Side-chain requirements of a minibinder against a Helicobacter acyl-CoA hydrolase

The binder covers a surface of Helicobacter acyl-CoA hydrolase made up of a β-strand edge, the adjoining sheet and a helix near the C-terminus. In the 66-residue starting design, the binder's second strand pairs with that edge while its first helix rests against the target's helix.

Target sequence: MEDIFDPKSLTMSVLASPSMANFSGVMHGGELMKLLDQVAYACATRYCGCGVVTIGVDGMVFKNPIPIGSLVIFLASVNYVGSSSCEVGIKVISEDIKNRFVTHCNSCYFTMVAIDKEGKKVKIPPLTPTTEAEKRRFEAAKKRKEFRIQIKPY

Starting binder sequence: SEERPAILLVILKNGSIYLFNATLREDMSQEELKEIAKKLLILYFPEDEDVKENIDNLIVEAIFFN

Modelled complex:
Amino acid sequence: MEDIFDPKSLTMSVLASPSMANFSGVMHGGELMKLLDQVAYACATRYCGCGVVTIGVDGMVFKNPIPIGSLVIFLASVNYVGSSSCEVGIKVISEDIKNRFVTHCNSCYFTMVAIDKEGKKVKIPPLTPTTEAEKRRFEAAKKRKEFRIQIKPY
Amino acid sequence: SEERPAILLVILKNGSIYLFNATLREDMSQEELKEIAKKLLILYFPEDEDVKENIDNLIVEAIFFN
């Protein structure tokens, strides 16, 4: 049996429509956040093969606004897998379709937890990075997880 | 005050905005917040040229959940 998709990644594209705009003609931050959560959910669900929940978002950067009429491209990957949790990294670029240039607009990291239908944690399939890019993302995500563990919420 | 979950907002002079989860005290000084921000920026975005150029000119704010 042959896989049609790379289970470790997901790409989603959305045309930035006027309904997503603020009065300045760029995508509203709330709309971007909703799309990011959807992309993180889809990416993690594809990899885990089960339901997932978002337990945190971290390291978010807003570099450039997203113009209405641009093609918004979400590049997501599962960077690191623990036992029942994983990190999904997302990079957002906008493409000016007419002029064929791209702009980096946003990046962030989501922590997702795999759950069964009863809400219990489920073990995620182990991730083995194979390419140099995958190895770099894995090691960077591992360092981020170690830092988060050191920061206690009390 | 006690340490509690917060968002650390970091703004560079070029207008780029970075958000991090952090455990902070409401009474932390600006210098303490900036030191945390620098560590987080380097950890999450070590190759980011905007970070490299602006690491000593951060505007920081802690945002606490209700």

Structures and outcomes alike are computed, so every effect on binding is a plausible estimate rather than a measurement. Each round makes substitutions in the binder that is currently the running best and is judged against it.

Round 1 combines Y18R and L19T in the second strand. Tyr18 contacts the target's Val61 and hydrogen-bonds to its Lys63, while Leu19 pairs with the target backbone and touches its Phe62. The modelled interface deteriorates sharply. No reliable placement emerges, perhaps because nonpolar packing is lost, though neither substitution can be blamed alone.

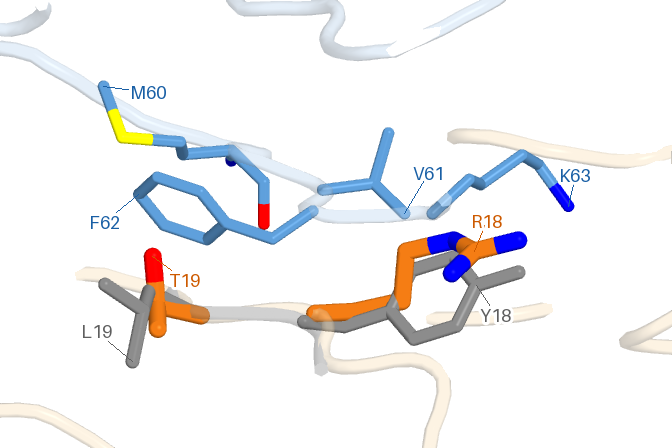
Y18R and L19T laid onto the earlier pose near target Met60, Val61, Phe62 and Lys63, with old side chains gray, new ones orange and target residues blue. Each close-up shows one of several predicted models, with close polar atoms joined by dashes; the discussion ignores those that don't recur across predictions.

Round 2 makes two loop substitutions, E3Y and S16T. Glu3 has no lasting target contact, and Ser16 only grazes the target's Phe62 and Lys63. The pair is predicted to be strongly beneficial and enters the running best. Tyr3 rests on target Pro153, Thr16 remains peripheral, and the binder's Asn21 now pairs backbone to backbone with target Asp58. The ring may anchor the target's tail, but the two effects are not separated.

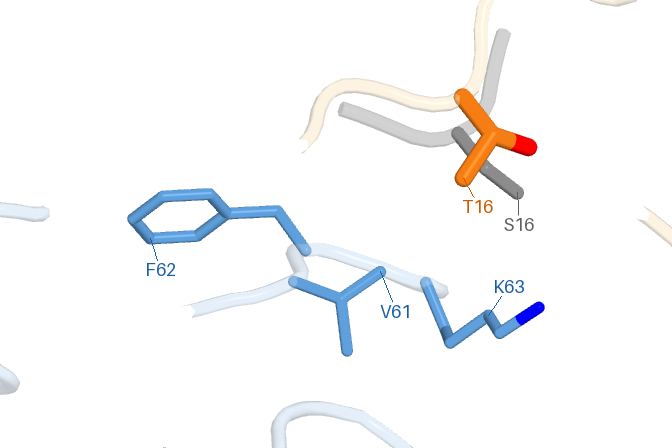
S16T beside target Val61, Phe62 and Lys63.

In round 3, Y3I replaces that ring on target Pro153, and D48Q alters a loop aspartate salt-bridged to target Lys63. Together they are predicted to destabilize the complex greatly. The binder has no dependable pose, which could reflect loss of the ring, the charge or both.

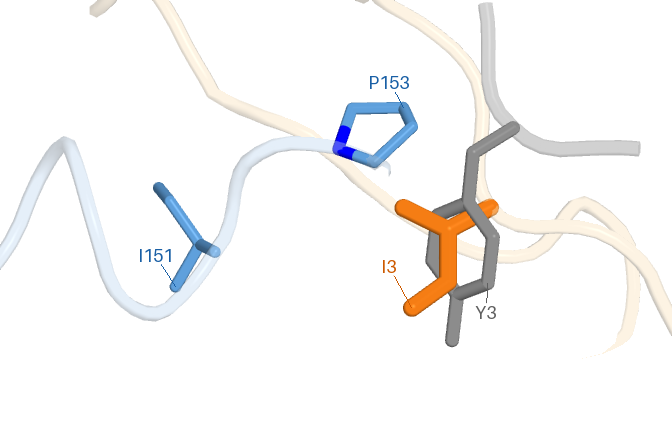
Y3I near target Ile151 and Pro153.

Round 4 tests I17V in the second strand, where Ile17 forms a backbone hydrogen bond with target Phe62. The substitution is predicted to be highly deleterious. That bond survives, although the binder's Tyr3 and Phe45 lose packing elsewhere. The local contacts do not explain so large an effect.

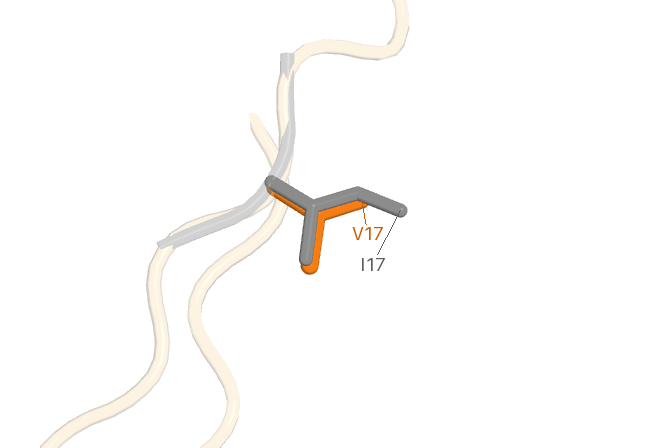
I17V, with no target residue near enough to draw.

Round 5 introduces T23P further along the strand, where threonine touches target Pro153. The modelled interface improves, and the substitution is carried forward. Pro23 lies against the target's Ile151 and Lys152, and its rigid, nonpolar ring probably fits well where the target helix ends.

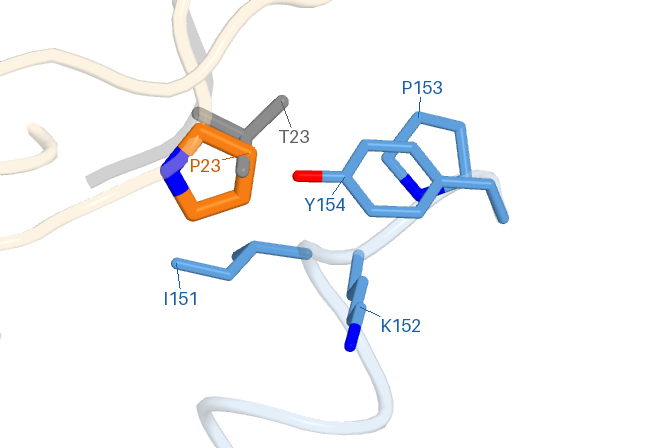
T23P with target Ile151, Lys152, Pro153 and Tyr154.

In round 6, D50S replaces a second-helix aspartate that forms a salt bridge with target Lys63. A large destabilization is predicted. Ser50 makes no persistent contact, and the binder's Tyr18 also loses its hydrogen bond to the lysine, suggesting that the carboxylate helps hold this flexible side chain in place.

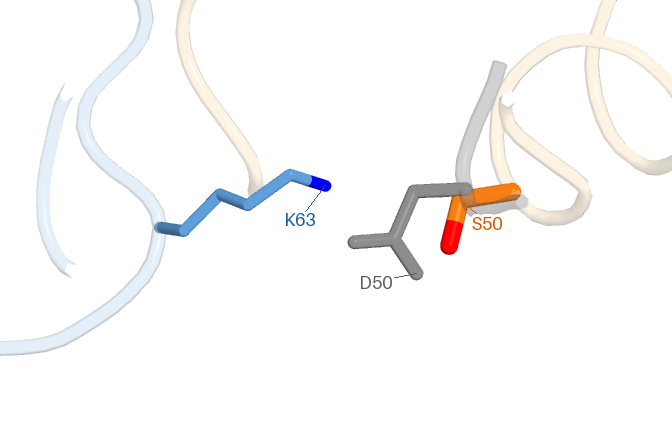
D50S and target Lys63.

Round 7 applies F45E to a loop residue lying on the target's Met60, Val61 and Tyr109. The modelled interface deteriorates severely. Glu45 merely brushes target Val61 and Ser107, and a charged group is presumably a poor replacement for a broad ring on this hydrophobic patch.

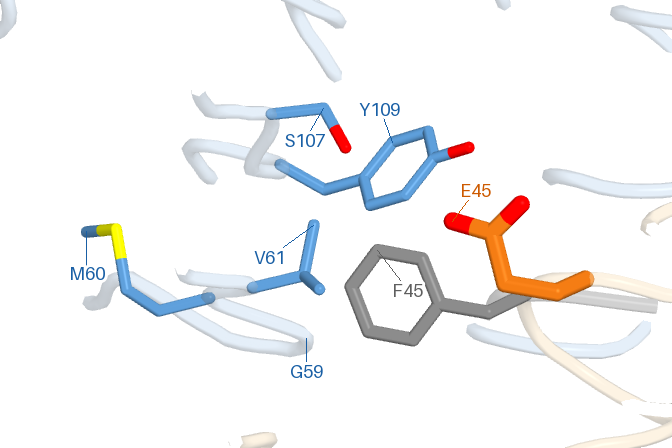
F45E among target Met60, Val61, Ser107 and Tyr109.

Round 8 pairs L19I with P23Y. Leu19 bonds to the backbone of target Met60 and touches target Phe62, while Pro23 meets the target's Ile151 and Lys152. The combination is predicted to be neutral and is not retained. Ile19 reproduces the leucine's contacts, whereas Tyr23 only skims the target. Both may be tolerated, or their effects may cancel.

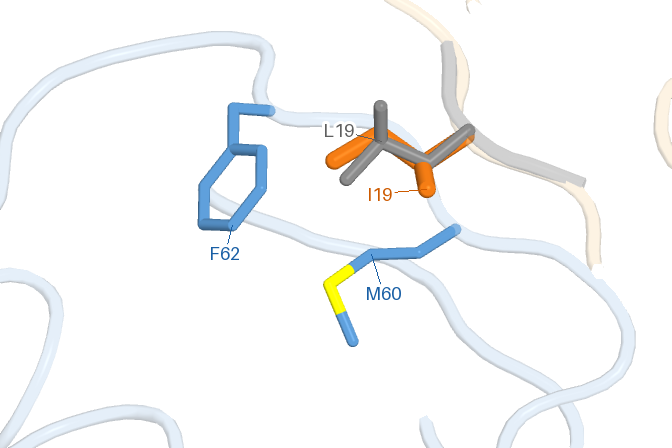
L19I beside target Met60 and Phe62.

Round 9 tries F45V at the ring covering target Met60, Val61 and Tyr109. It is predicted to be strongly deleterious, leaving the binder's position uncertain. Since valine and glutamate both fare badly, the site appears to need size as well as hydrophobicity.

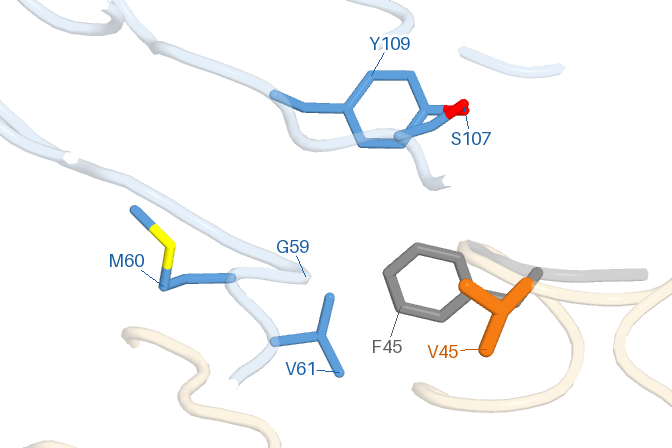
F45V with target Met60, Val61 and Tyr109.

Round 10 combines N21I and Y44I. The backbone of Asn21 bonds to the target's Asp58 and Arg148. Tyr44, in the first helix, sits among target Asp58, Tyr109 and Arg144 and also hydrogen-bonds to Arg148. The modelled interface deteriorates markedly. Ile44 keeps the packing without the hydrogen bonds, Ile21 pairs with target Val57 instead, and the binder's Ile17 loses its bond to target Phe62. Disturbed strand pairing and the missing hydroxyl may both contribute.

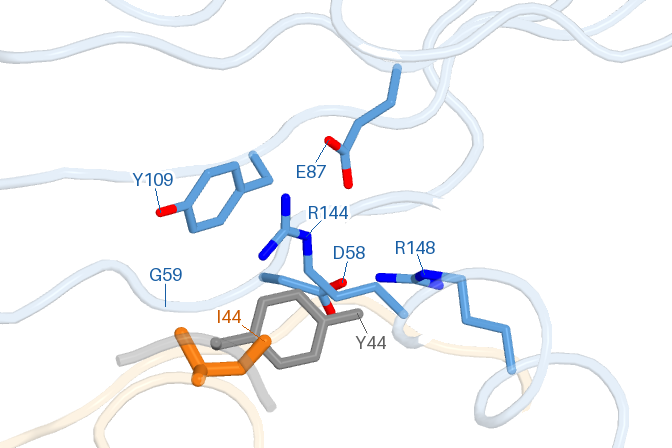
Y44I amid target Asp58, Tyr109, Arg144 and Arg148.

In round 11, D50Q puts an amide in place of the carboxylate paired with target Lys63. This is predicted to destabilize the complex substantially. Gln50 still hydrogen-bonds to the lysine, so, taken with the serine result, the negative charge seems to be what matters.

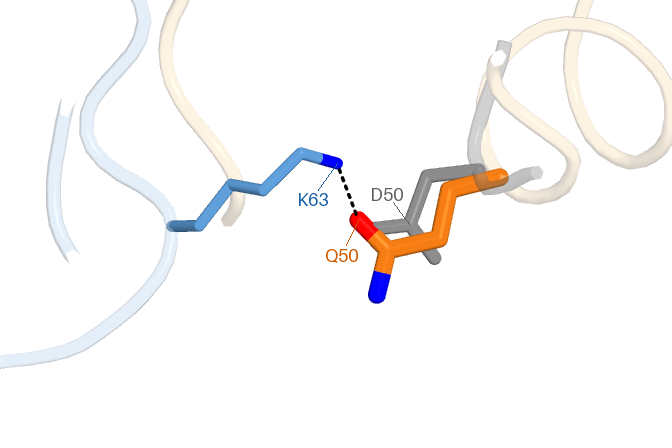
D50Q next to target Lys63.

Round 12 replaces two tyrosines through Y18M and Y44V. The former engages the target's Val61 and Lys63, and the latter its Asp58, Tyr109, Arg144 and Arg148. The pair is predicted to be highly deleterious, and no convincing complex is obtained. Each site gives up a ring and a hydroxyl, and either site could be responsible.

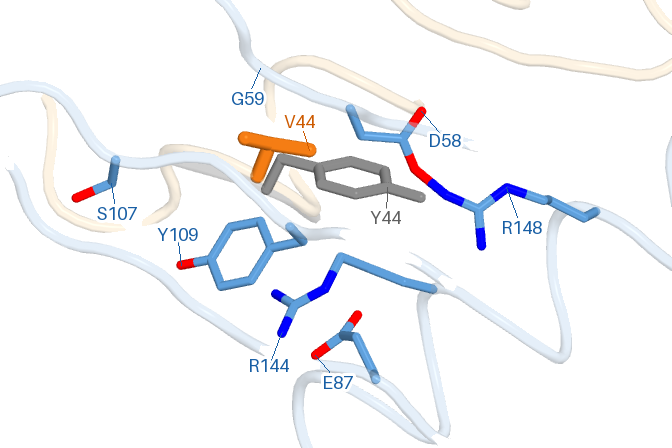
Y44V near target Asp58, Tyr109, Arg144 and Arg148.

Round 13 makes F20S in the second strand, where Phe20 lies over target Gly59. The modelled interface deteriorates greatly. Ser20 hydrogen-bonds to the glycine backbone, but neighbouring Asn21 loses its backbone bonds to target Asp58 and Arg148. Glycine has no side chain, and serine probably cannot fill the space this leaves.

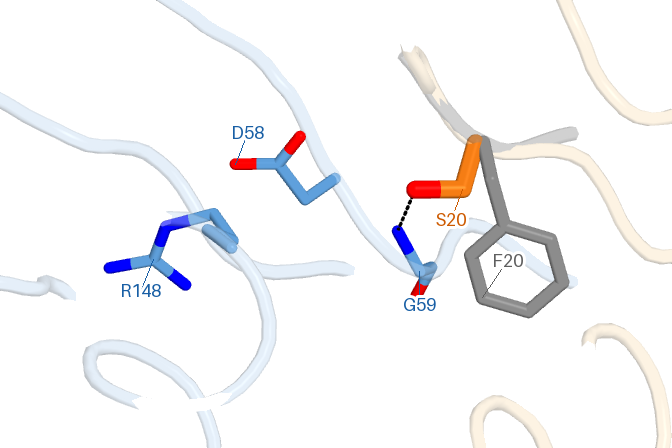
F20S with target Asp58, Gly59 and Arg148.

In round 14, F20Y adds a hydroxyl to the same ring over target Gly59. The predicted effect is severely destabilizing. With no trustworthy pose the reason is uncertain, but the space may be too snug or too poorly solvated for an extra polar group.

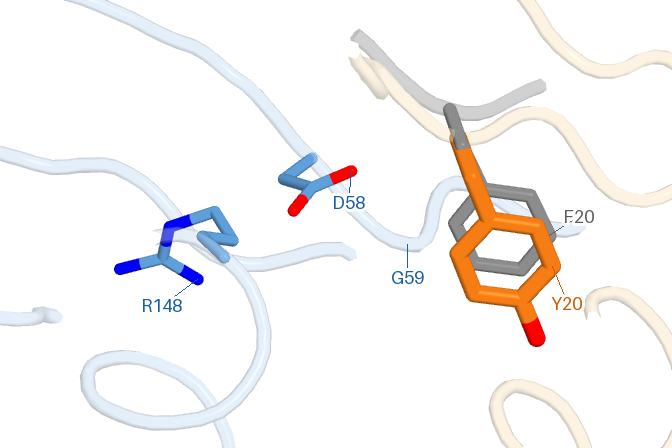
F20Y with target Asp58, Gly59 and Arg148.

Round 15 introduces N14P at a loop position with no consistent target contact. It is predicted to be beneficial and joins the running best. Pro14 makes no lasting contact either, so contacts do not account for the gain. Proline may stiffen the loop leading into the pairing strand.

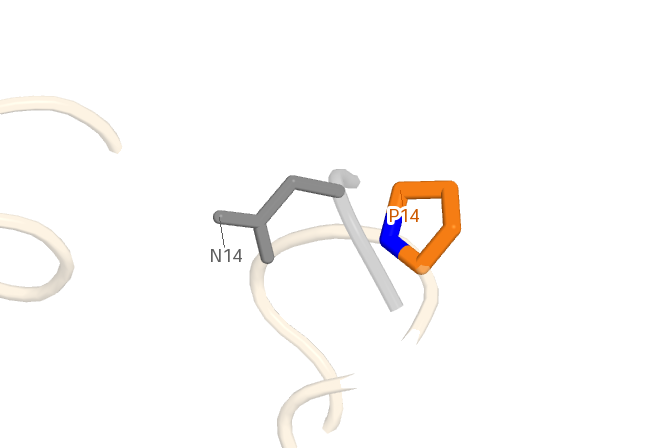
N14P, with no target residue close enough to show.

Round 16 combines L40E and Y44R in the first helix. Leu40 leans on target Phe147, and Tyr44 spans the target's sheet and helix, from Asp58 and Tyr109 to Arg144 and Arg148. The modelled interface deteriorates drastically, and the binder cannot be placed with assurance. An arginine beside target arginines and a carboxylate against an aromatic ring are both plausible causes.

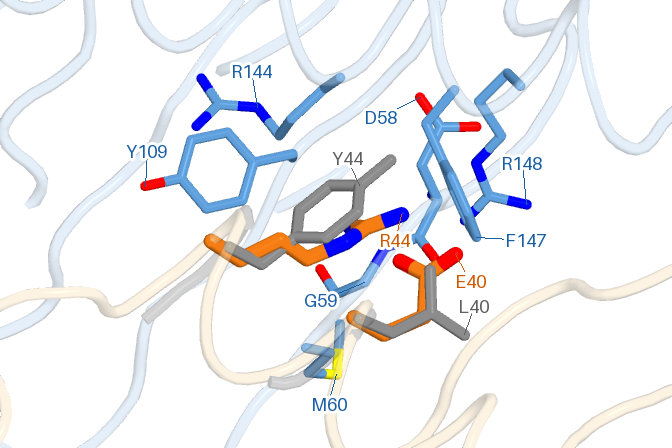
L40E and Y44R laid onto the earlier pose near target Asp58, Tyr109, Arg144, Phe147 and Arg148.

Round 17 tests L40E alone at the contact with target Phe147. It is predicted to be deleterious, though less so than the pair. Glu40 still reaches the ring but is probably a poorer partner than leucine. The comparison suggests that Y44R adds damage of its own.

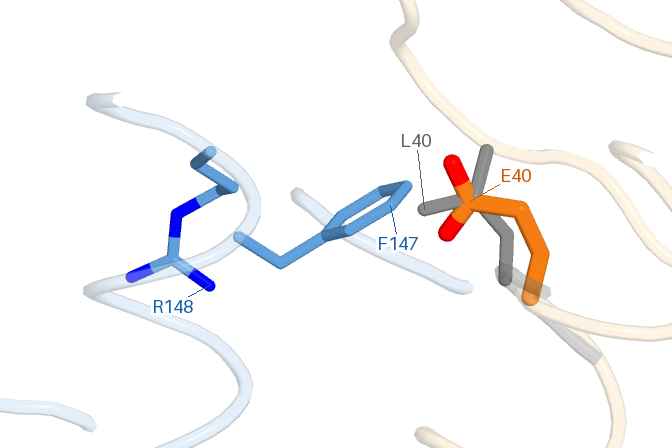
L40E beside target Phe147 and Arg148.

In round 18, F20N exchanges the ring over target Gly59 for an amide. This is predicted to destabilize the complex greatly. Like serine, Asn20 bonds to the glycine backbone while the binder's Asn21 loses its backbone bonds to target Asp58 and Arg148. All the replacements tried here are consistent with a need for a closely fitting, wholly nonpolar side chain.

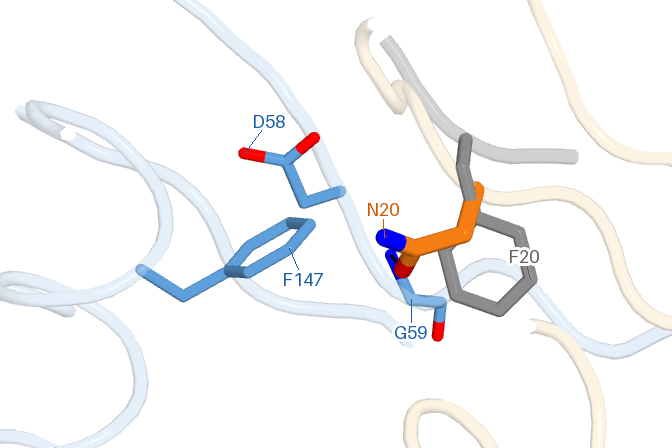
F20N near target Asp58, Gly59 and Phe147.

The best design overall carries E3Y, N14P, S16T and T23P. Its interface is modelled with confidence and is predicted to be much better than that of the starting design.

Final binder sequence: SEYRPAILLVILKPGTIYLFNAPLREDMSQEELKEIAKKLLILYFPEDEDVKENIDNLIVEAIFFN

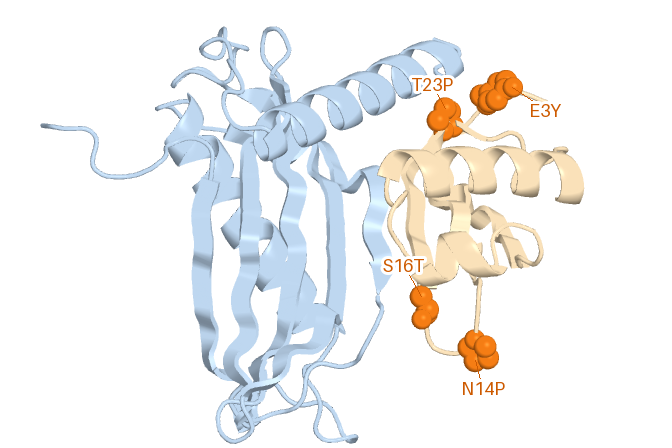
The final complex, with the target pale blue, the binder pale orange and side chains that differ from the start as orange spheres.

Against this target, the predictions favor a binder strand whose residues 17, 19 and 21 pair with the backbone of target Phe62, Met60 and Asp58. Around it they favor large, well-fitted side chains: Phe20 over target Gly59, Phe45 on the patch around target Val61, Tyr44 between the target's sheet and helix, and nonpolar Leu40 against target Phe147. The target's Lys63 is best met by a negative charge at binder position 50, with Asp48 and Tyr18 kept alongside, although those two are tested only in combinations.

The predicted gains arise at the margins, from Tyr3 together with Thr16, from Pro23 near the end of the target helix and from Pro14 in the loop before the pairing strand. The predictions disfavor shortening Ile17, shrinking the interface aromatics, adding polarity at position 20, placing charge at position 40 or 45, and neutralizing Asp50, even where the replacement offers a hydrogen bond of its own.